Side-chain swaps in a minibinder against a Bacilli acetyltransferase

Target, an acetyltransferase from Bacilli or one domain of it: MAKEIQQGTSSFYIGDDETNPTAEIHYAESEDGNLIVDHTFVSEELRGQGVGEKLVKEVVQFARDKQKKIIPECTFAQKQFERNQDYQDVLLKN

Starting minibinder, 88 residues: PSVRETERLANQIEKAVEKLERAIESGEMSNEDMMENIRAGRRAMIQLRKMVEQLKDPAAAKKLKKRAQRLRRRLFKVLEKLEQRMAQ

Structure prediction before any mutation:
């Protein structure tokens, strides 16, 4: 079982295959080059272990490293940004 | 890859996504079949992104990059609906 978060083509994921992950956070590039976080999934097998939170943390760090902002479109990501003051540096605001 | 080849793949993906959008709304396709087709769509989206990155015509590359991003968002919306259905 691959427990480590790996970087895919446009995602961070857990699993052997980025197209069939057991957990993932997916992003797309906006027209301005920022990151639209549009999907977060954690399989039932991995629930209750803080995996979703770790995936958001990974994409936040990725955005910081690339000097990009995040547009949280999926519900889980929106809640993480609402609850975490530490992520506000990469949140794209109006 | 040529612009035409890249457009052909984008057209194929769009047809598949349209079928999946109809199927998730109708409920006629099983969870297993939906997931199998979504995985195939994800593989095709990865190929499309690679082909777009190799295009030499900047205007074509920009146009097809936007199209690929729209197709990816549509596919992932279907996936999200399926995951919600499977959680019930």
């Amino acid at each position: 079982m691959a427990k480590e978060i790996q970087q895919g083509t446009s995602s961070f994921y857990i699993g052997d295959d980025e197209t069939n992950p057991t957990a993932e956070i997916h992003y797309a590039e906006s027209e301005d080059g920022n990151l639209i976080v549009d999907h977060t999934f954690v399989s039932e097998e991995l629930r209750g272990q803080g995996v979703g939170e770790k995936l958001v943390k990974e994409v936040v760090q990725f955005a910081r490293d690339k000097q990009k902002k995040i547009i949280p479109e999926c519900t889980f990501a929106q809640k993480q940004f609402e609850r975490n003051q530490d992520y506000q540096d990469v949140l794209l605001k109006n | 890859p040529s612009v035409r080849e890249t457009e052909r793949l984008a057209n194929q993906i769009e047809k598949a996504v349209e079928k999946l959008e109809r199927a998730i709304e109708s409920g006629e396709m099983s969870n297993e079949d939906m997931m199998e087709n979504i995985r195939a769509g994800r593989r095709a989206m990865i190929q499309l992104r690679k082909m777009v990155e190799q295009l030499k015509d900047p205007a074509a590359a920009k146009k097809l990059k936007k199209r690929a991003q729209r197709l990816r968002r549509r596919l992932f919306k279907v996936l999200e609906k399926l995951e919600q259905r499977m959680a019930q």

The site spans target strands carrying E24, H26, E29, D38, H39 and F41, and loops carrying T9, S10, E18, T19, N20, E31 and E73. It mixes acidic side chains with exposed rings, and the binder meets it with helices 2 and 3. All structures and binding outcomes here come from computation, not measurement. Each mutant is made from and compared with the parent, the best design so far.

Q: Binder R39, on helix 2, hydrogen-bonds to target N20, and L79, on helix 3, rests against target H39. What do R39S and L79H do together?

A: The pair is predicted to be harmless but no better, so the parent stays. S39 bonds to target T19, H79 meets target F41, and binder E83 loses its bond to target H39. The exchanged contacts may roughly cancel.

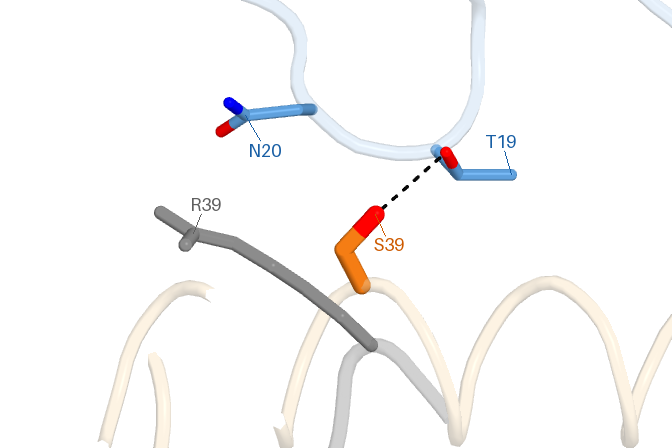
R39S beside target T19 and N20, with the old side chain gray, the new one orange and target residues blue. Dashes in these pictures mark polar contacts in a single prediction; a bond that most other predictions lack is treated as absent in the text.

Q: Binder F76 lies against target H26 and H39, and L79 also meets the latter. How does a mutant with F76H and L79H fare?

A: It is inferior by the score, and its placement on the target is uncertain. L79H is tolerated in the previous mutant, so suspicion falls on losing the hydrophobic phenyl ring, although that swap is not isolated.

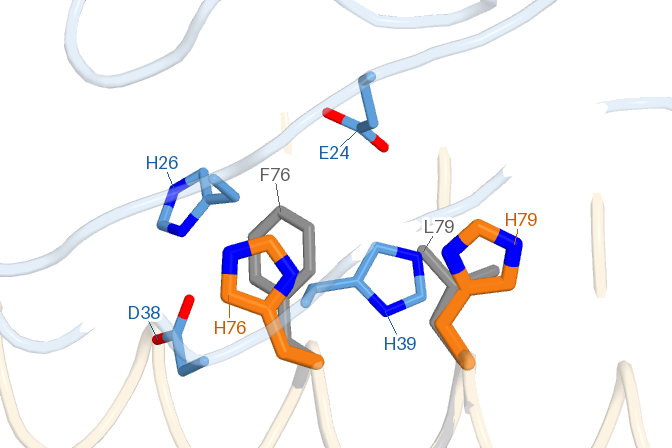
F76H and L79H laid onto the parent's pose, near target H26 and H39.

Q: Binder R42 forms a salt bridge with target E24, touches target T19 and hydrogen-bonds to the backbone of target E18. What follows from R42K?

A: The swap is predicted to impair binding. No reliable complex emerges. Lysine keeps the charge, so this parent may depend on arginine's reach and extra hydrogen-bond donors.

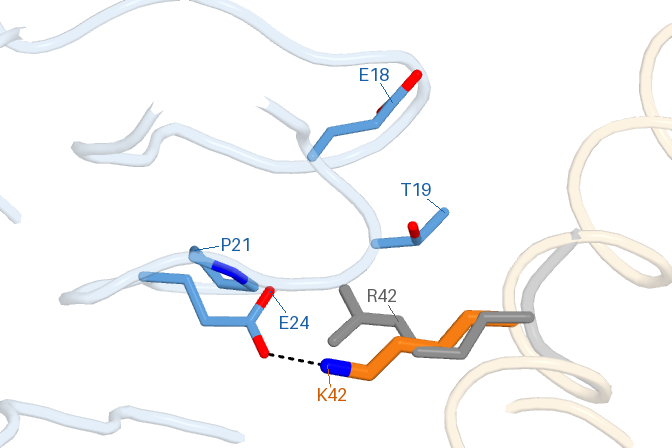
R42K with target E18, T19 and E24.

Q: Binder R49 contacts target T9 and S10, Q69 bonds to the backbone of target E29, E80 grazes target H39, and E83 contacts target H39 and F41. What about R49P, Q69L, E80I and E83L together?

A: This is a predicted loss, with no dependable binding geometry. Proline may distort helix 2, and the leucine side chains cannot hydrogen-bond, but the four effects cannot be separated.

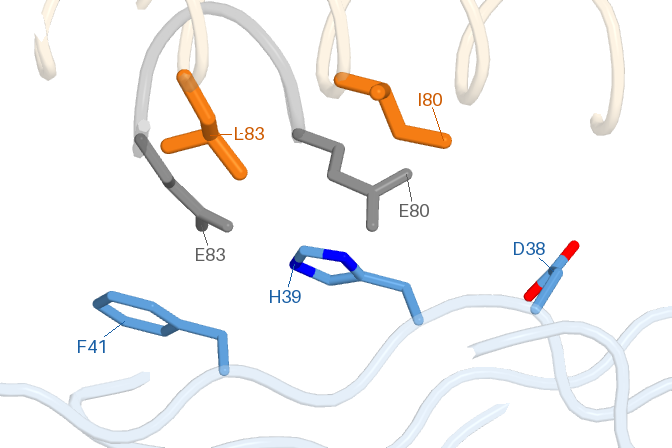
E83L and E80I near target D38, H39 and F41.

Q: Binder E83 hydrogen-bonds to target H39 and leans on target F41. What does E83H do alone?

A: It brings a large predicted gain, and this mutant becomes the parent. H83 stays against target F41, binder E80 takes over the bond to target H39, and binder F76 adds contact with target D38. A ring probably suits the neighbouring phenylalanine better than a carboxylate does, and shedding negative charge may help on this acidic surface.

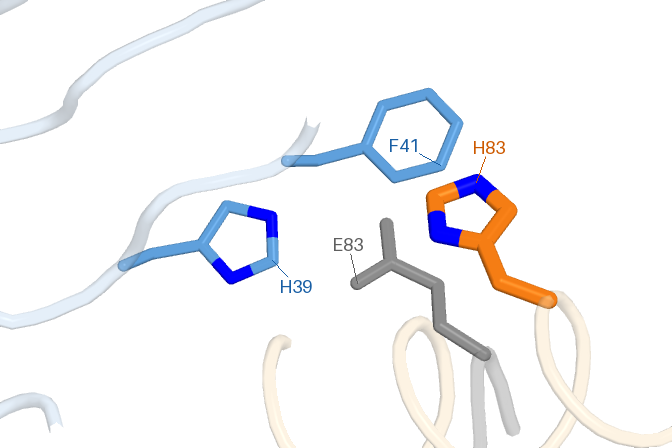
E83H beside target H39 and F41.

Q: Binder F76 now sits against target H26, D38 and H39. What is the effect of F76E?

A: It is predicted to be very harmful. E76 still touches target H26 but brings its charge close to target E24. Repulsion and the missing ring probably outweigh new contacts elsewhere on helix 3.

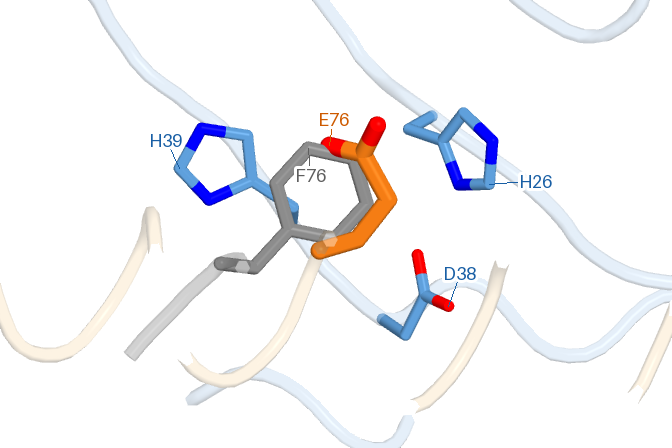
F76E among target H26, D38 and H39.

Q: Binder R42 still engages target E18, T19 and E24. How does R42E compare?

A: The mutant is far inferior by the score and cannot be placed with confidence. Reversing the charge likely turns the attraction to target E24 into repulsion.

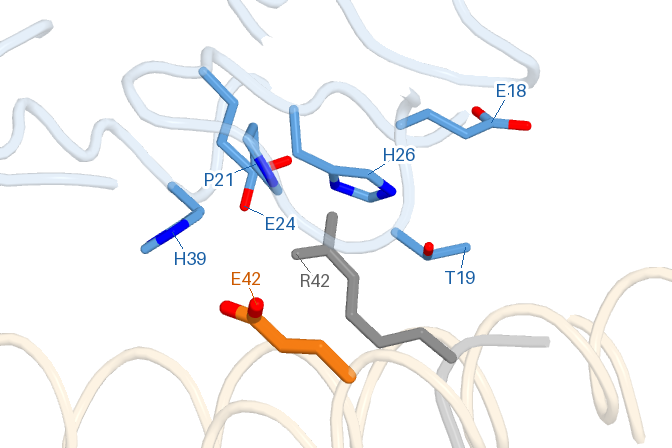
R42E with target E18, T19 and E24.

Q: Binder K66 forms a salt bridge with target E31, while R72 touches target H26 and pairs with target D38. What comes of K66N with R72K?

A: Together they are predicted to improve binding greatly, and both enter the parent. N66 touches target E31 without the salt bridge. K72 bonds to target S10 and lies against target H26 and A28, while binder R73 settles onto target A28 and I36. Helix 3 may fit the strands more closely, though neither swap can take sole credit.

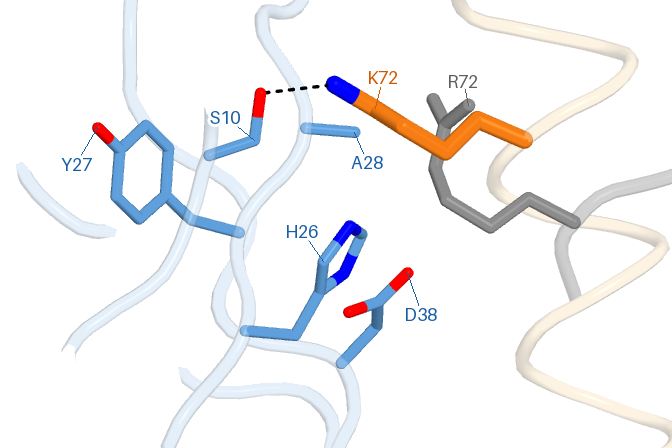
R72K near target S10, H26, A28 and D38.

Q: Binder Q69 lies along target E29 and bonds to its backbone. What happens with Q69G?

A: A large predicted loss follows. G69 makes no lasting contact, and binder N66 and K72 lose touch with target E31 and A28, respectively. Glutamine probably anchors this stretch, and glycine may also loosen the helix.

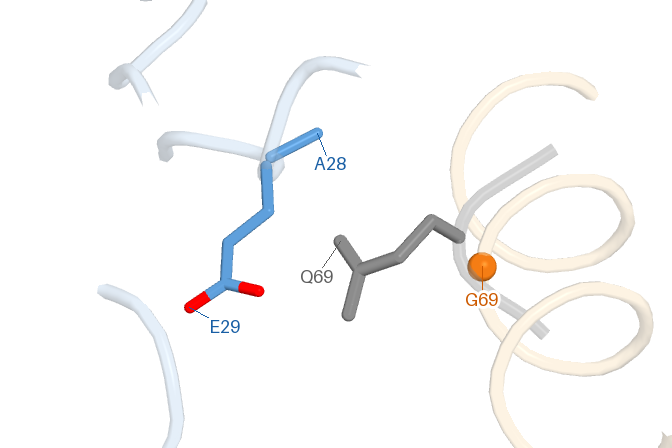
Q69G beside target A28 and E29.

Q: Binder R42 contacts target E18, T19 and E24, and I46 also rests on target E18. What do R42K and I46E do together?

A: They are predicted to impair binding severely. K42 keeps the salt bridge to target E24 but loses the backbone bond, and E46 only brushes target T9. An acid is plausibly unwelcome near target E18, though R42K may share the blame.

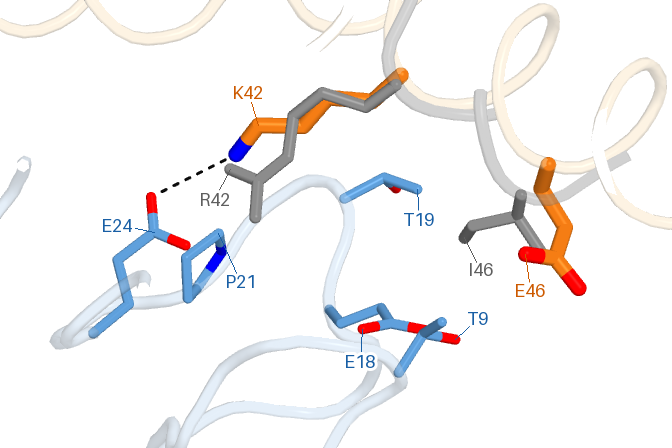
R42K and I46E with target T9, E18, T19 and E24.

Q: In this parent, binder H83 nestles against target H39 and F41. How does H83Q fare?

A: By the score it is far inferior. Q83 still touches target F41 and even bonds to target H39, so the contacts alone do not explain the drop. A flat ring may fit here better than a flexible polar chain.

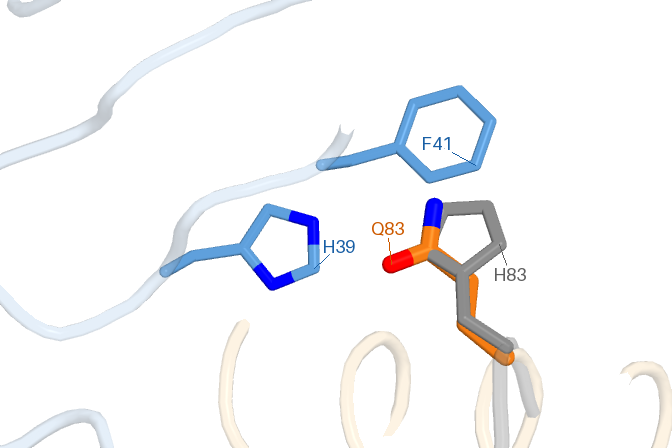
H83Q beside target H39 and F41.

Q: Binder F76 covers target H26 and H39. What does F76S do?

A: The swap is predicted to be harmful, even though S76 hydrogen-bonds to target H26 and D38. Those bonds must compete with water and probably do not repay the loss of a broad hydrophobic surface.

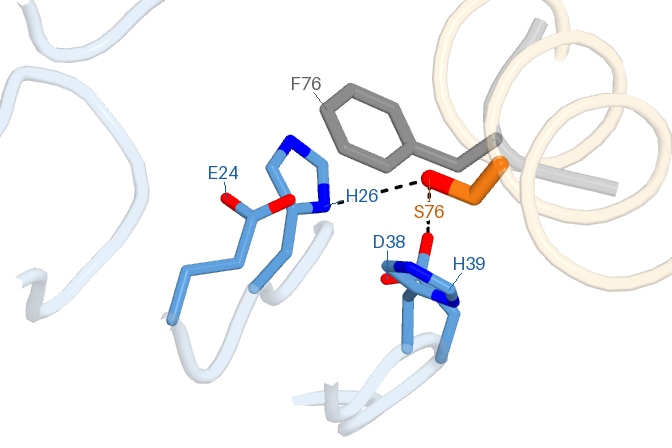
F76S among target H26, D38 and H39.

Q: Binder R43 touches target T19, K72 meets target S10, H26 and A28, and F76 and H83 together cover target H26, H39 and F41. What about R43K, K72T, F76T and H83V?

A: The combination is a large predicted loss. K43 keeps its contact and T76 meets target D38 and H39, but T72 and V83 scarcely reach the target. Short, beta-branched residues may leave gaps and weaken helix 3, though no single cause is isolated.

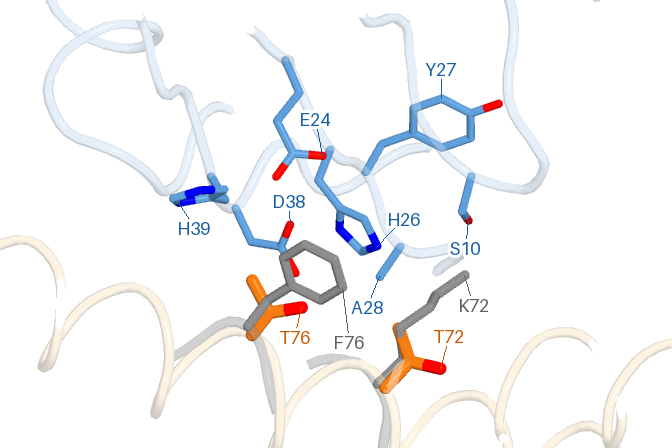
F76T and K72T near target S10, H26, D38 and H39.

Q: Binder L79 rests against target H39. What is the result of L79F?

A: It is predicted to be strongly harmful. F79 meets target P21 and F41 instead, while binder R39 and Q69 lose their bonds to target N20 and E29. The bulkier side chain seems to shift the whole binder at the expense of distant contacts.

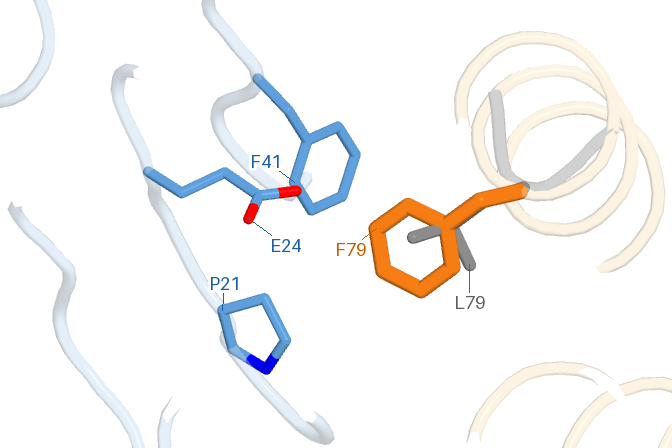
L79F with the parent laid onto the new pose, near target P21, E24 and F41.

Q: Binder R43 touches target T19, and K72 contacts target S10, H26 and A28. How do R43T and K72F fare together?

A: This mutant is far inferior by the score. T43 hardly reaches target T19, F72 keeps only target H26, and binder R73 leaves target A28 and I36. A rigid ring at 72 may hold the helix away, but shortening residue 43 could also matter.

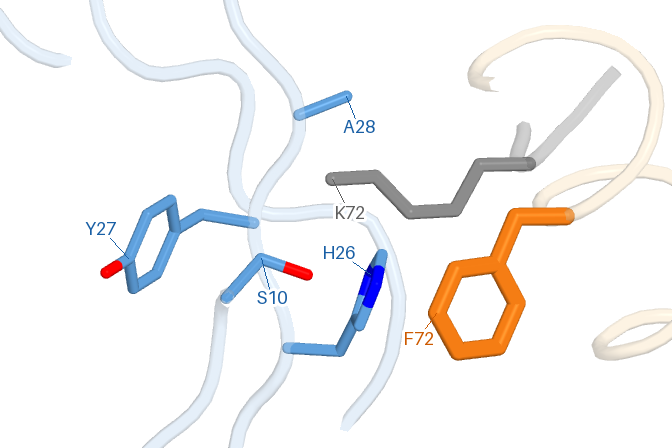
K72F beside target S10, H26 and A28.

Q: Binder E80 touches target H39 and hydrogen-bonds to it. What does E80G do?

A: It is predicted to be helpful and joins the parent. G80 makes almost no contact, so the contacts do not explain the gain. Removing a negative charge near an acidic target may be worth more than the bond.

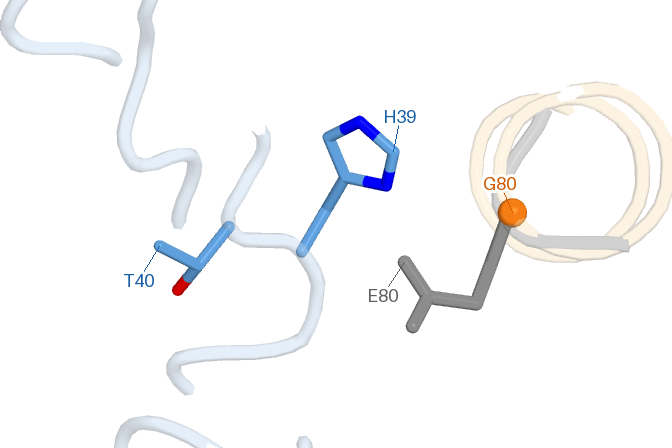
E80G near target H39 and T40.

Q: Binder R42 engages target E18, T19 and E24, and R49 bonds to target T9 and S10. Binder K65 pairs with target E29, and K72 contacts target S10, H26, Y27 and A28. What follows from R42K, R49L, K65H and K72L?

A: The mutant is superior by the score, and all four swaps carry forward. K42 keeps the salt bridge, L49 just skims target T9, H65 bonds to target E29, and L72 lies on target H26. Several hydrogen bonds vanish, so the contacts offer no clear reason. The leucines may stabilize the helices, but no swap is isolated here, and R42K alone is a predicted loss in the starting design.

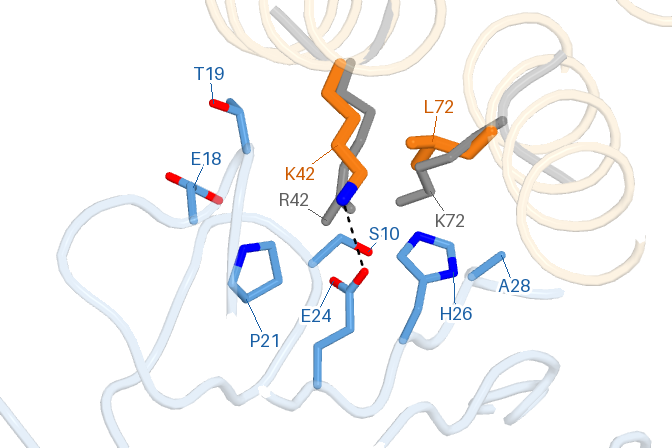
R42K and K72L with target S10, T19, E24 and H26.

Q: Binder R70 lightly brushes target E31. What is the effect of R70A?

A: The swap is predicted to be harmless, with no gain, and the parent stays. A70 has no persistent target contact, suggesting that this position is peripheral.

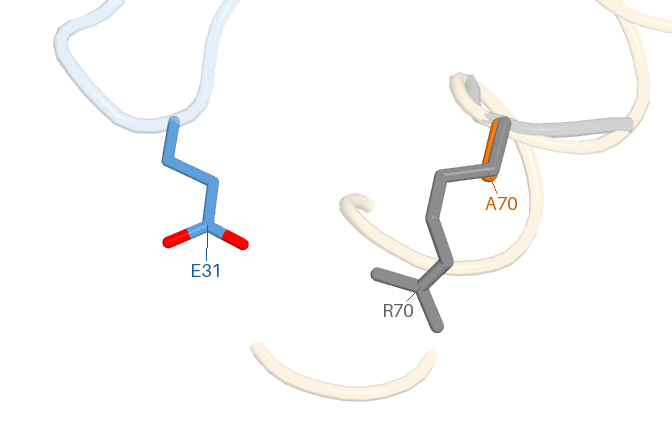
R70A beside target E31.

The best design carries R42K, R49L, K65H, K66N, R72L, E80G and E83H. It is far superior to the start by the score, and its interface is predicted with confidence.

Final sequence: PSVRETERLANQIEKAVEKLERAIESGEMSNEDMMENIRAGKRAMIQLLKMVEQLKDPAAAKKLHNRAQRLLRRLFKVLGKLHQRMAQ

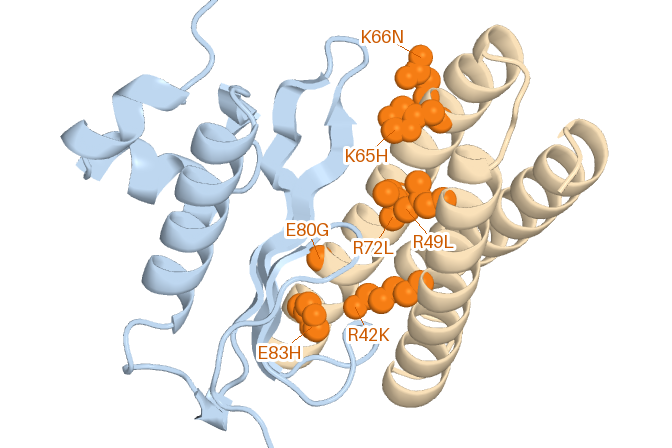
The final complex, with the target pale blue, the binder pale orange and side chains that differ from the start as orange spheres.

The predictions favor a helix 3 that covers the target's exposed rings: phenylalanine at 76 against target H26 and H39, leucine at 79 against target H39, and histidine at 83 against target F41. Binder Q69 holds the backbone of target E29, while binder R73 lies over target A28 and I36 and pairs with target E73. Lysine or leucine at 72 appears in the favored combinations. On helix 2, the predictions favor a positive charge at 42 facing target E24, with R43 and I46 retained against target T19 and E18.

They disfavor acids at binder positions 42, 76, 80 and 83, and probably 46, along with glycine at 69, a small polar residue at 76 and phenylalanine at 79. On this acidic surface, well-fitted side chains and less negative charge appear to matter more for predicted binding than extra hydrogen bonds.